The target is a YpoC-like domain-containing protein from Fictibacillus.

Target sequence: MLKIPESMRHPLFFGNEEQLKEGDADVPFLEELLFYNGMGSSPHPQQKQGIEAKFMKWEAASSVIRSFFSERNRKEARNPMIFQLSCFLQALMWCNGQPAGNLLGWKEEIQSLDIKPVNVIERLEMICSEPDHYHSYIQLNELFQELQKKVAAIKHNG

Starting minibinder sequence: SVDLDRFDFTDEEKHEGELFIKMLTVFVNSGNKESALKYIAYVQEYYADSPQAEAIKEIAAEYKALMA

Predicted complex (target, then binder):
Amino acid sequence: MLKIPESMRHPLFFGNEEQLKEGDADVPFLEELLFYNGMGSSPHPQQKQGIEAKFMKWEAASSVIRSFFSERNRKEARNPMIFQLSCFLQALMWCNGQPAGNLLGWKEEIQSLDIKPVNVIERLEMICSEPDHYHSYIQLNELFQELQKKVAAIKHNG
Amino acid sequence: SVDLDRFDFTDEEKHEGELFIKMLTVFVNSGNKESALKYIAYVQEYYADSPQAEAIKEIAAEYKALMA
Repeated sequence: MLKIPESMRHPLFFGNEEQLKEGDADVPFLEELLFYNGMGSSPHPQQKQGIEAKFMKWEAASSVIRSFFSERNRKEARNPMIFQLSCFLQALMWCNGQPAGNLLGWKEEIQSLDIKPVNVIERLEMICSEPDHYHSYIQLNELFQELQKKVAAIKHNG
Repeated sequence: SVDLDRFDFTDEEKHEGELFIKMLTVFVNSGNKESALKYIAYVQEYYADSPQAEAIKEIAAEYKALMA
């Protein structure tokens, strides 16, 4: 059983849960949860492999999610979209040297970041309110691509 | 701007049109012309055989003109 810190109890990702039940296949923000439960190292300090793994998770999942939308199956698209949104938020915070640990205050956390897509807060708000819409799938895909380009450019800019 | 009330849409169809306008406005306001054009193309394809198709075309044409 993993306790969910109060700052991470965002209803979109965890509903009203205060701890995780056994058998959940895709746990949003797993690395932060493990760390805050004393079961892992901090996930955020300049872990390029961890960030790249999140981009690869999107690449692997995006065609399946697109298929759900092609079938007009918004119901089946919802949970994969929410999970991938958590992966995007992790990659975004980690490339700025921070954990994705303050989900209730995510707008303030993102406002101060140096490395972020343009208008990312407004774009994320729209995805958070309508994760099961095709428009949000397109937006999330653009956010992943934009962030991936910015992350790749970090070494070139010093 | 395109008036979605012209089209005799269901509430859901109107909402999808409103989302298109909101999302497209965000791309345009960010100066992200390339993403805006790609987004337009994906959405036009997605709604090609749907009741929203003509409204989507009108919105796309308006925003392409604004970005020209």

Every structure and outcome here is a model's prediction, and none has been checked by experiment.

## Candidate 1: F20D

The binder's Phe20, in helix 1, rests against the target's His135. Is F20D expected to bind more strongly or more weakly than the starting design, our first baseline?

Prediction: Far more weakly. The model cannot place this binder reliably, probably because a short, charged side chain is a poor substitute for a ring against histidine.

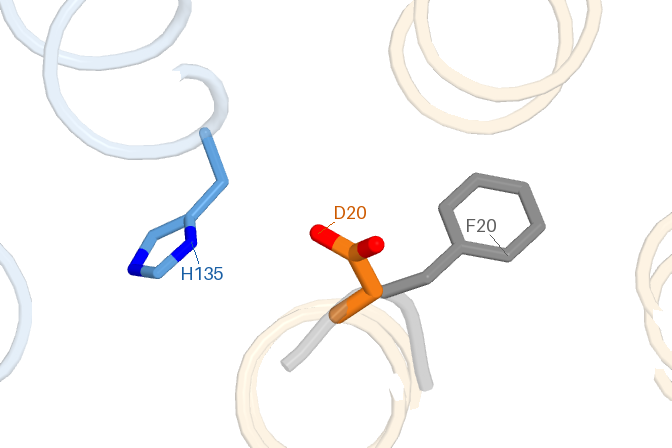
F20D beside His135, with the old side chain gray, the new one orange and target residues blue. Throughout, dashed lines are the polar contacts of just the one model drawn; the text follows the consensus of the predictions, so the two can differ.

## Candidate 2: Y46T

The binder's Tyr46, in helix 2, lies against the target's Phe69, Arg72 and Tyr134, with hydrogen bonds to the first two. If we make Y46T, do we lose predicted affinity?

Prediction: Yes, it falls steeply. No convincing bound arrangement emerges; threonine is probably too small to span this patch.

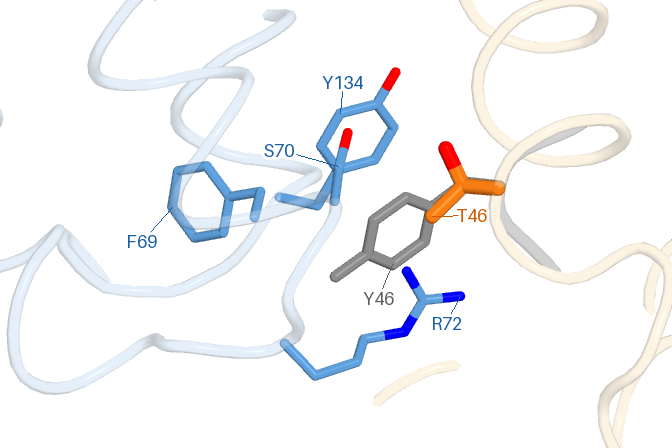
Y46T, overlaid on the earlier design's pose, with Phe69, Arg72 and Tyr134.

## Candidate 3: N32F

Asn32, in a binder loop, only grazes the target's Arg123 and Glu146. Is modelled binding preserved, improved or reduced following N32F?

Prediction: Greatly reduced. The ring reaches the target's Val118, but binder Ser30 shifts from Val118 to Asn119, and binder Ser35 loses a hydrogen bond. The added bulk may disturb the loop.

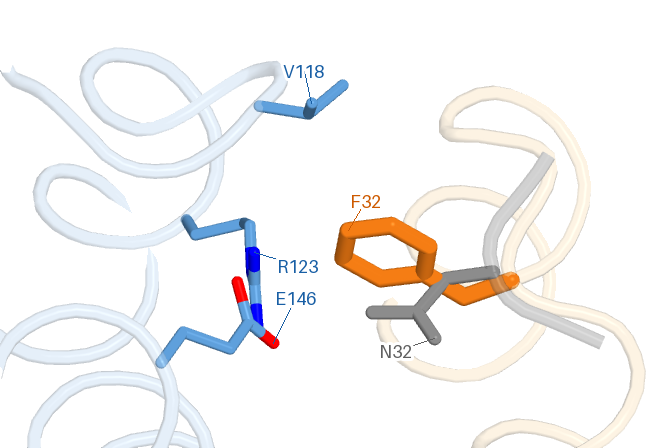
N32F with Val118, Arg123 and Glu146.

## Candidate 4: Y39R

The binder's Tyr39, in helix 2, touches the target's Ile138 and hydrogen-bonds to His135. Should Y39R be a stronger or weaker binder than the baseline?

Prediction: Neither, about on par, so we keep tyrosine. Arginine still touches Ile138, hydrogen-bonds to Gln139 and forms a salt bridge with Glu142. These gains plausibly offset leaving His135 and approaching the positive Arg123.

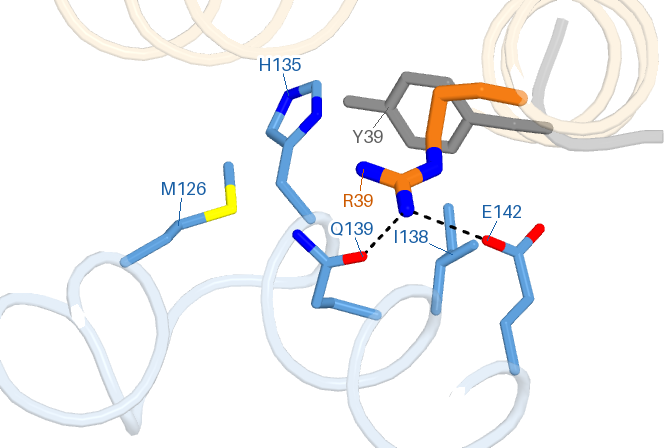
Y39R with His135, Ile138, Gln139 and Glu142.

## Candidate 5: I56V

The binder's Ile56, in helix 3, has no lasting contact with the target. Does I56V cost us predicted affinity?

Prediction: No, we gain it, and I56V enters the baseline. Valine also stays clear of the target, and binder Ser30 loses touch with Val118. The contacts do not explain the gain.

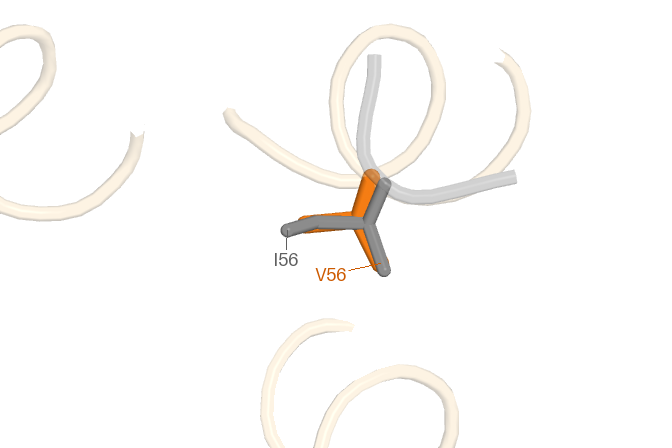
I56V, with no target residue near enough to show.

## Candidate 6: F20T

We return to the binder's Phe20, against the target's His135. Does F20T preserve, improve or reduce computed binding?

Prediction: It reduces it. Threonine only brushes His135, and binder Val43 loses contact with that histidine. Together with F20D, this suggests that the site needs a large nonpolar surface.

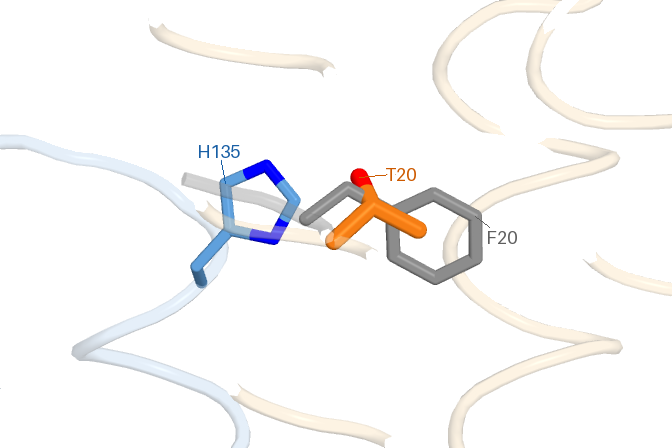
F20T beside His135.

## Candidate 7: Y46L

The binder's Tyr46 still covers the target's Phe69, Arg72 and Tyr134. Is Y46L expected to be stronger or weaker than the baseline?

Prediction: Much weaker. As with threonine, the model finds no dependable placement. Being hydrophobic seems insufficient; leucine lacks both the flat ring and the hydroxyl.

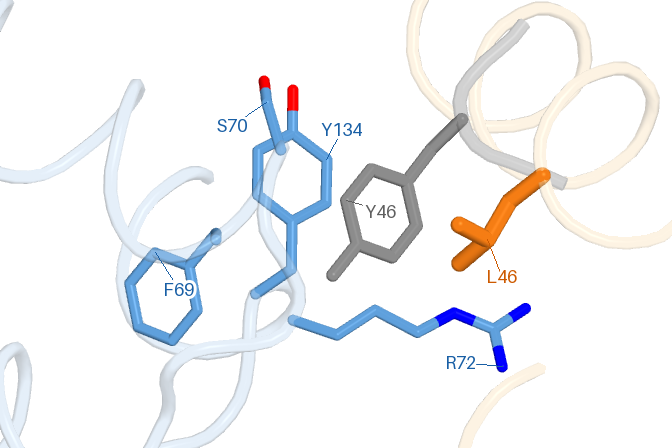
Y46L with Phe69, Arg72 and Tyr134.

## Candidate 8: S35N

The binder's Ser35, in helix 2, hydrogen-bonds to the target's Glu142. If we make S35N, does predicted affinity drop?

Prediction: No, it rises, and we carry S35N forward. Asparagine gives up that bond and only skims Val118, Arg123 and Glu146. Meanwhile, binder Met23 trades His135 for Arg123, and binder Phe27 reaches Asn119, so the benefit may come from helix 1 settling differently.

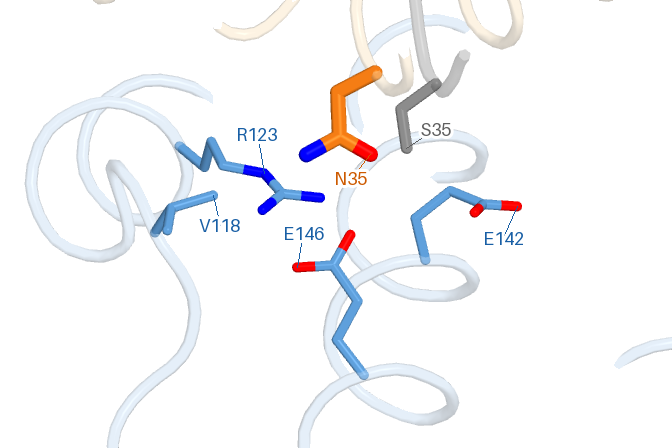
S35N with Val118, Arg123, Glu142 and Glu146.

## Candidate 9: Y47R

The binder's Tyr47, in helix 2, hydrogen-bonds to the target's His135. Is modelled binding preserved, improved or reduced following Y47R?

Prediction: Preserved, and the baseline stands. Arginine loses that bond and sits near the like-charged Arg72, which parts from binder Tyr46. New contacts elsewhere, including a hydrogen bond from binder Asn35 to the target's Glu146, may compensate.

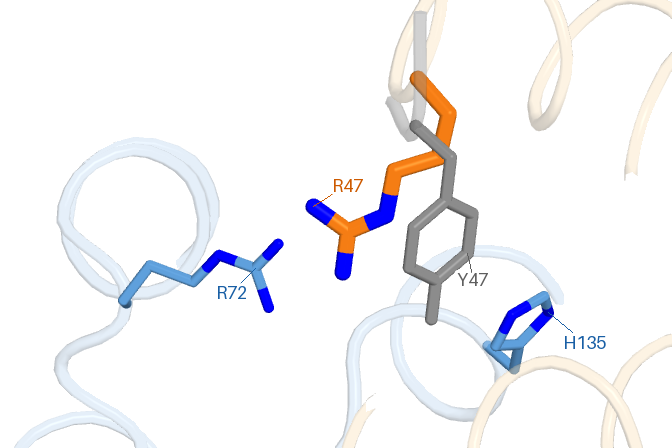
Y47R with Arg72 and His135.

## Candidate 10: Y42P

The binder's Tyr42, in helix 2, leans on the target's Ile138 and hydrogen-bonds to Glu142. Should Y42P bind more strongly or more weakly?

Prediction: More strongly, so Y42P joins the baseline. Proline keeps the Ile138 contact, though its position's hydrogen bond and binder Lys38's salt bridge, both to Glu142, disappear. Helix 1 gains contacts with the target's Glu130, His133 and Gln139. Proline usually strains a helix, but here its compactness may allow a closer fit.

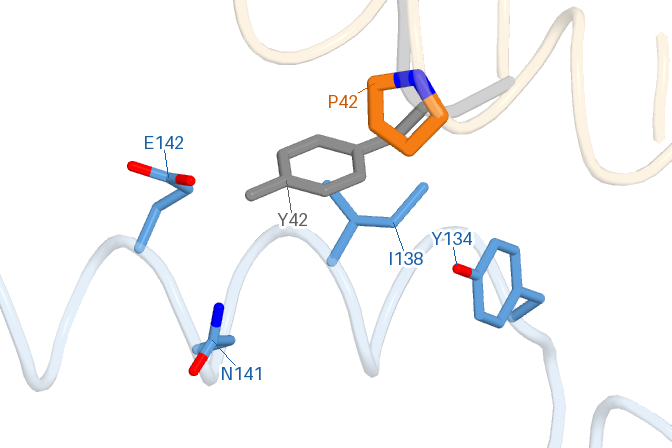
Y42P with Tyr134, Ile138 and Glu142.

## Candidate 11: S30A

The binder's Ser30, in helix 1, now hydrogen-bonds to the target's Asn119. If we make S30A, do we lose predicted affinity?

Prediction: No, it is kept, and serine stays. Alanine makes only glancing contact with Asn119, suggesting that the hydrogen bond is dispensable.

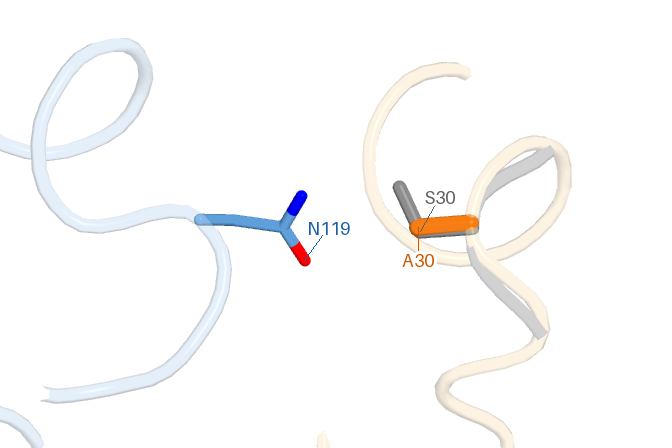
S30A beside Asn119.

## Candidate 12: V43R

The binder's Val43, in helix 2, nestles against the target's His135. Does V43R preserve, improve or reduce computed binding?

Prediction: It reduces it sharply. Arginine touches and hydrogen-bonds to His135, but binder Phe20 loses its contact there, and binder Glu16 its backbone hydrogen bond. The long side chain probably crowds out its neighbours.

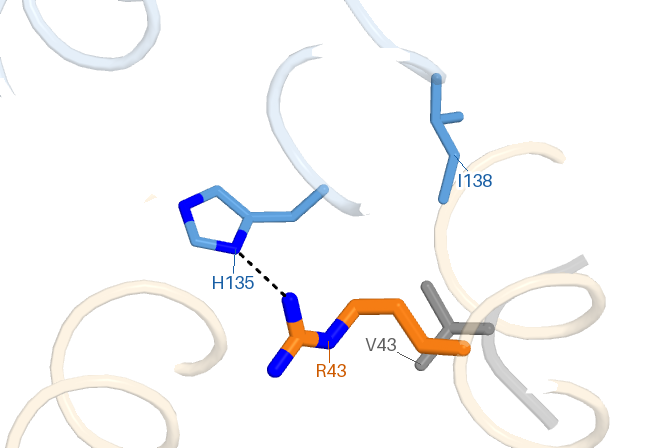
V43R with His135 and Ile138.

## Candidate 13: S30I

Consider again the binder's Ser30, bonded to the target's Asn119. Is S30I expected to be stronger or weaker than the baseline?

Prediction: Far weaker. Isoleucine presses against Val118 and Asn119, while binder Asn32 loses Val118 and binder Met23 loses Gln139. Since alanine is tolerated, bulk is a likelier cause than the missing hydroxyl.

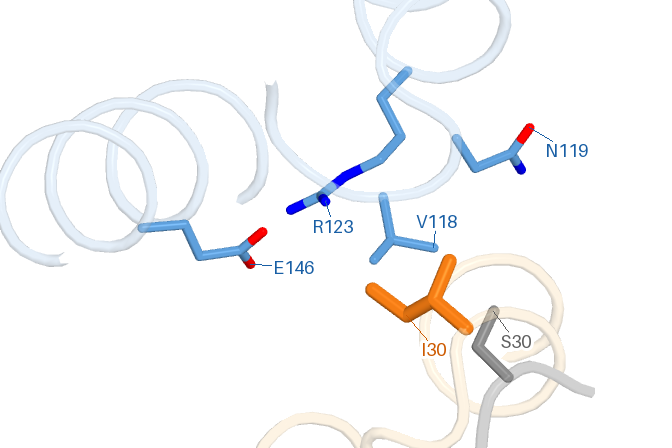
S30I, with the old binder overlaid on the new pose, near Val118, Asn119 and Arg123.

## Candidate 14: Y46F

The binder's Tyr46 contacts the target's Phe69, Arg72 and Tyr134, hydrogen-bonding to Arg72 and the Phe69 backbone. Does Y46F cost us predicted affinity?

Prediction: No, it holds about level, and we retain tyrosine. Phenylalanine touches all three residues without the hydrogen bonds. Set beside threonine and leucine, this points to the aromatic ring as what matters.

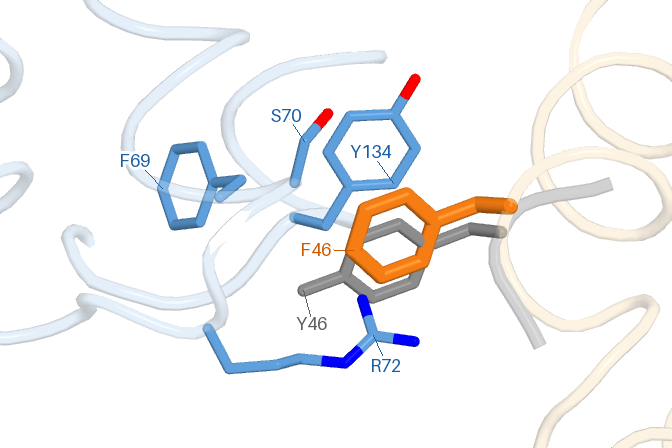
Y46F with Phe69, Arg72 and Tyr134.

## Candidate 15: Y39L

The binder's Tyr39 still meets the target's Ile138 and bonds to His135. Is modelled binding preserved, improved or reduced following Y39L?

Prediction: Reduced. Leucine keeps only Ile138, and binder Glu16 and Leu19 also lose contacts with His135. Unlike arginine, leucine has no polar group, which may be why it cannot make up for leaving the histidine.

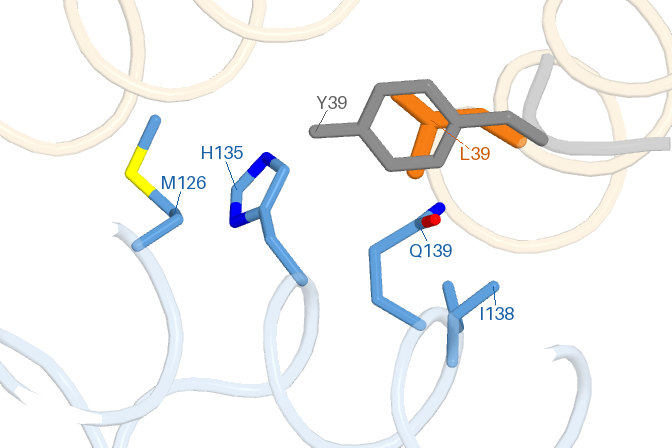
Y39L with His135, Ile138 and Gln139.

## Candidate 16: N32T

The binder's Asn32 now touches the target's Val118 and hydrogen-bonds to Asn119. Should N32T be a stronger or weaker binder?

Prediction: Much weaker. Threonine keeps both interactions, so the contacts leave the loss unexplained. The loop may need a backbone shape that suits asparagine better than threonine or phenylalanine.

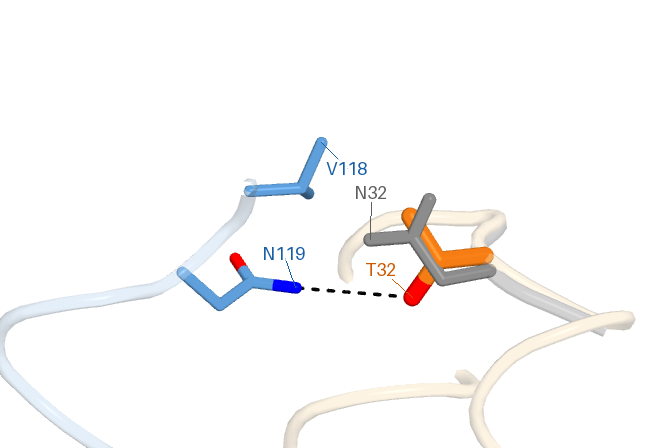
N32T with Val118 and Asn119.

## What does this target want?

The best design carries S35N/Y42P/I56V and is predicted to bind far better than the starting one.

Final sequence: SVDLDRFDFTDEEKHEGELFIKMLTVFVNSGNKENALKYIAPVQEYYADSPQAEAVKEIAAEYKALMA

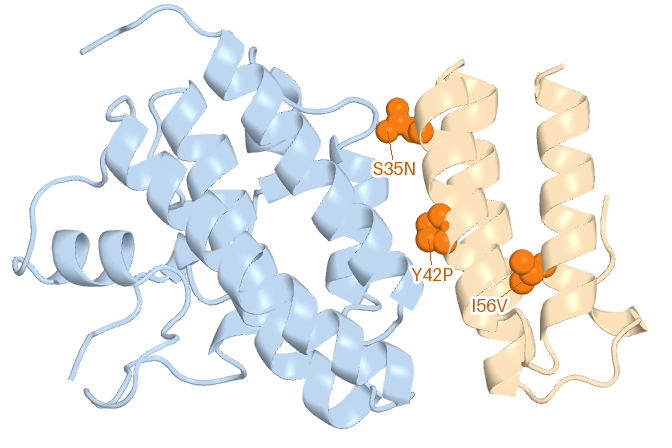
The final complex, with the target pale blue, the binder pale orange and the substituted side chains as orange spheres.

The predictions favor surrounding the target's His135 with a large ring at binder position 20, a compact nonpolar residue at 43, and a long side chain able to hydrogen-bond at 39, where tyrosine and arginine both serve. They also favor an aromatic ring at 46, against the target's Phe69, Arg72 and Tyr134. Binder Leu19, Met23, Val26 and Phe27 supply further packing, though no candidate varies them.

Near the target's Val118 and Asn119, the model prefers a small residue at binder position 30 and asparagine at 32. Asparagine at 35, proline at 42 and valine at 56 each help, perhaps indirectly, while 47 tolerates arginine.

The predictions argue against small polar residues at 20, nonaromatic ones at 46, leucine at 39, and extra bulk at 30, 32 or 43, even when that bulk adds a contact of its own.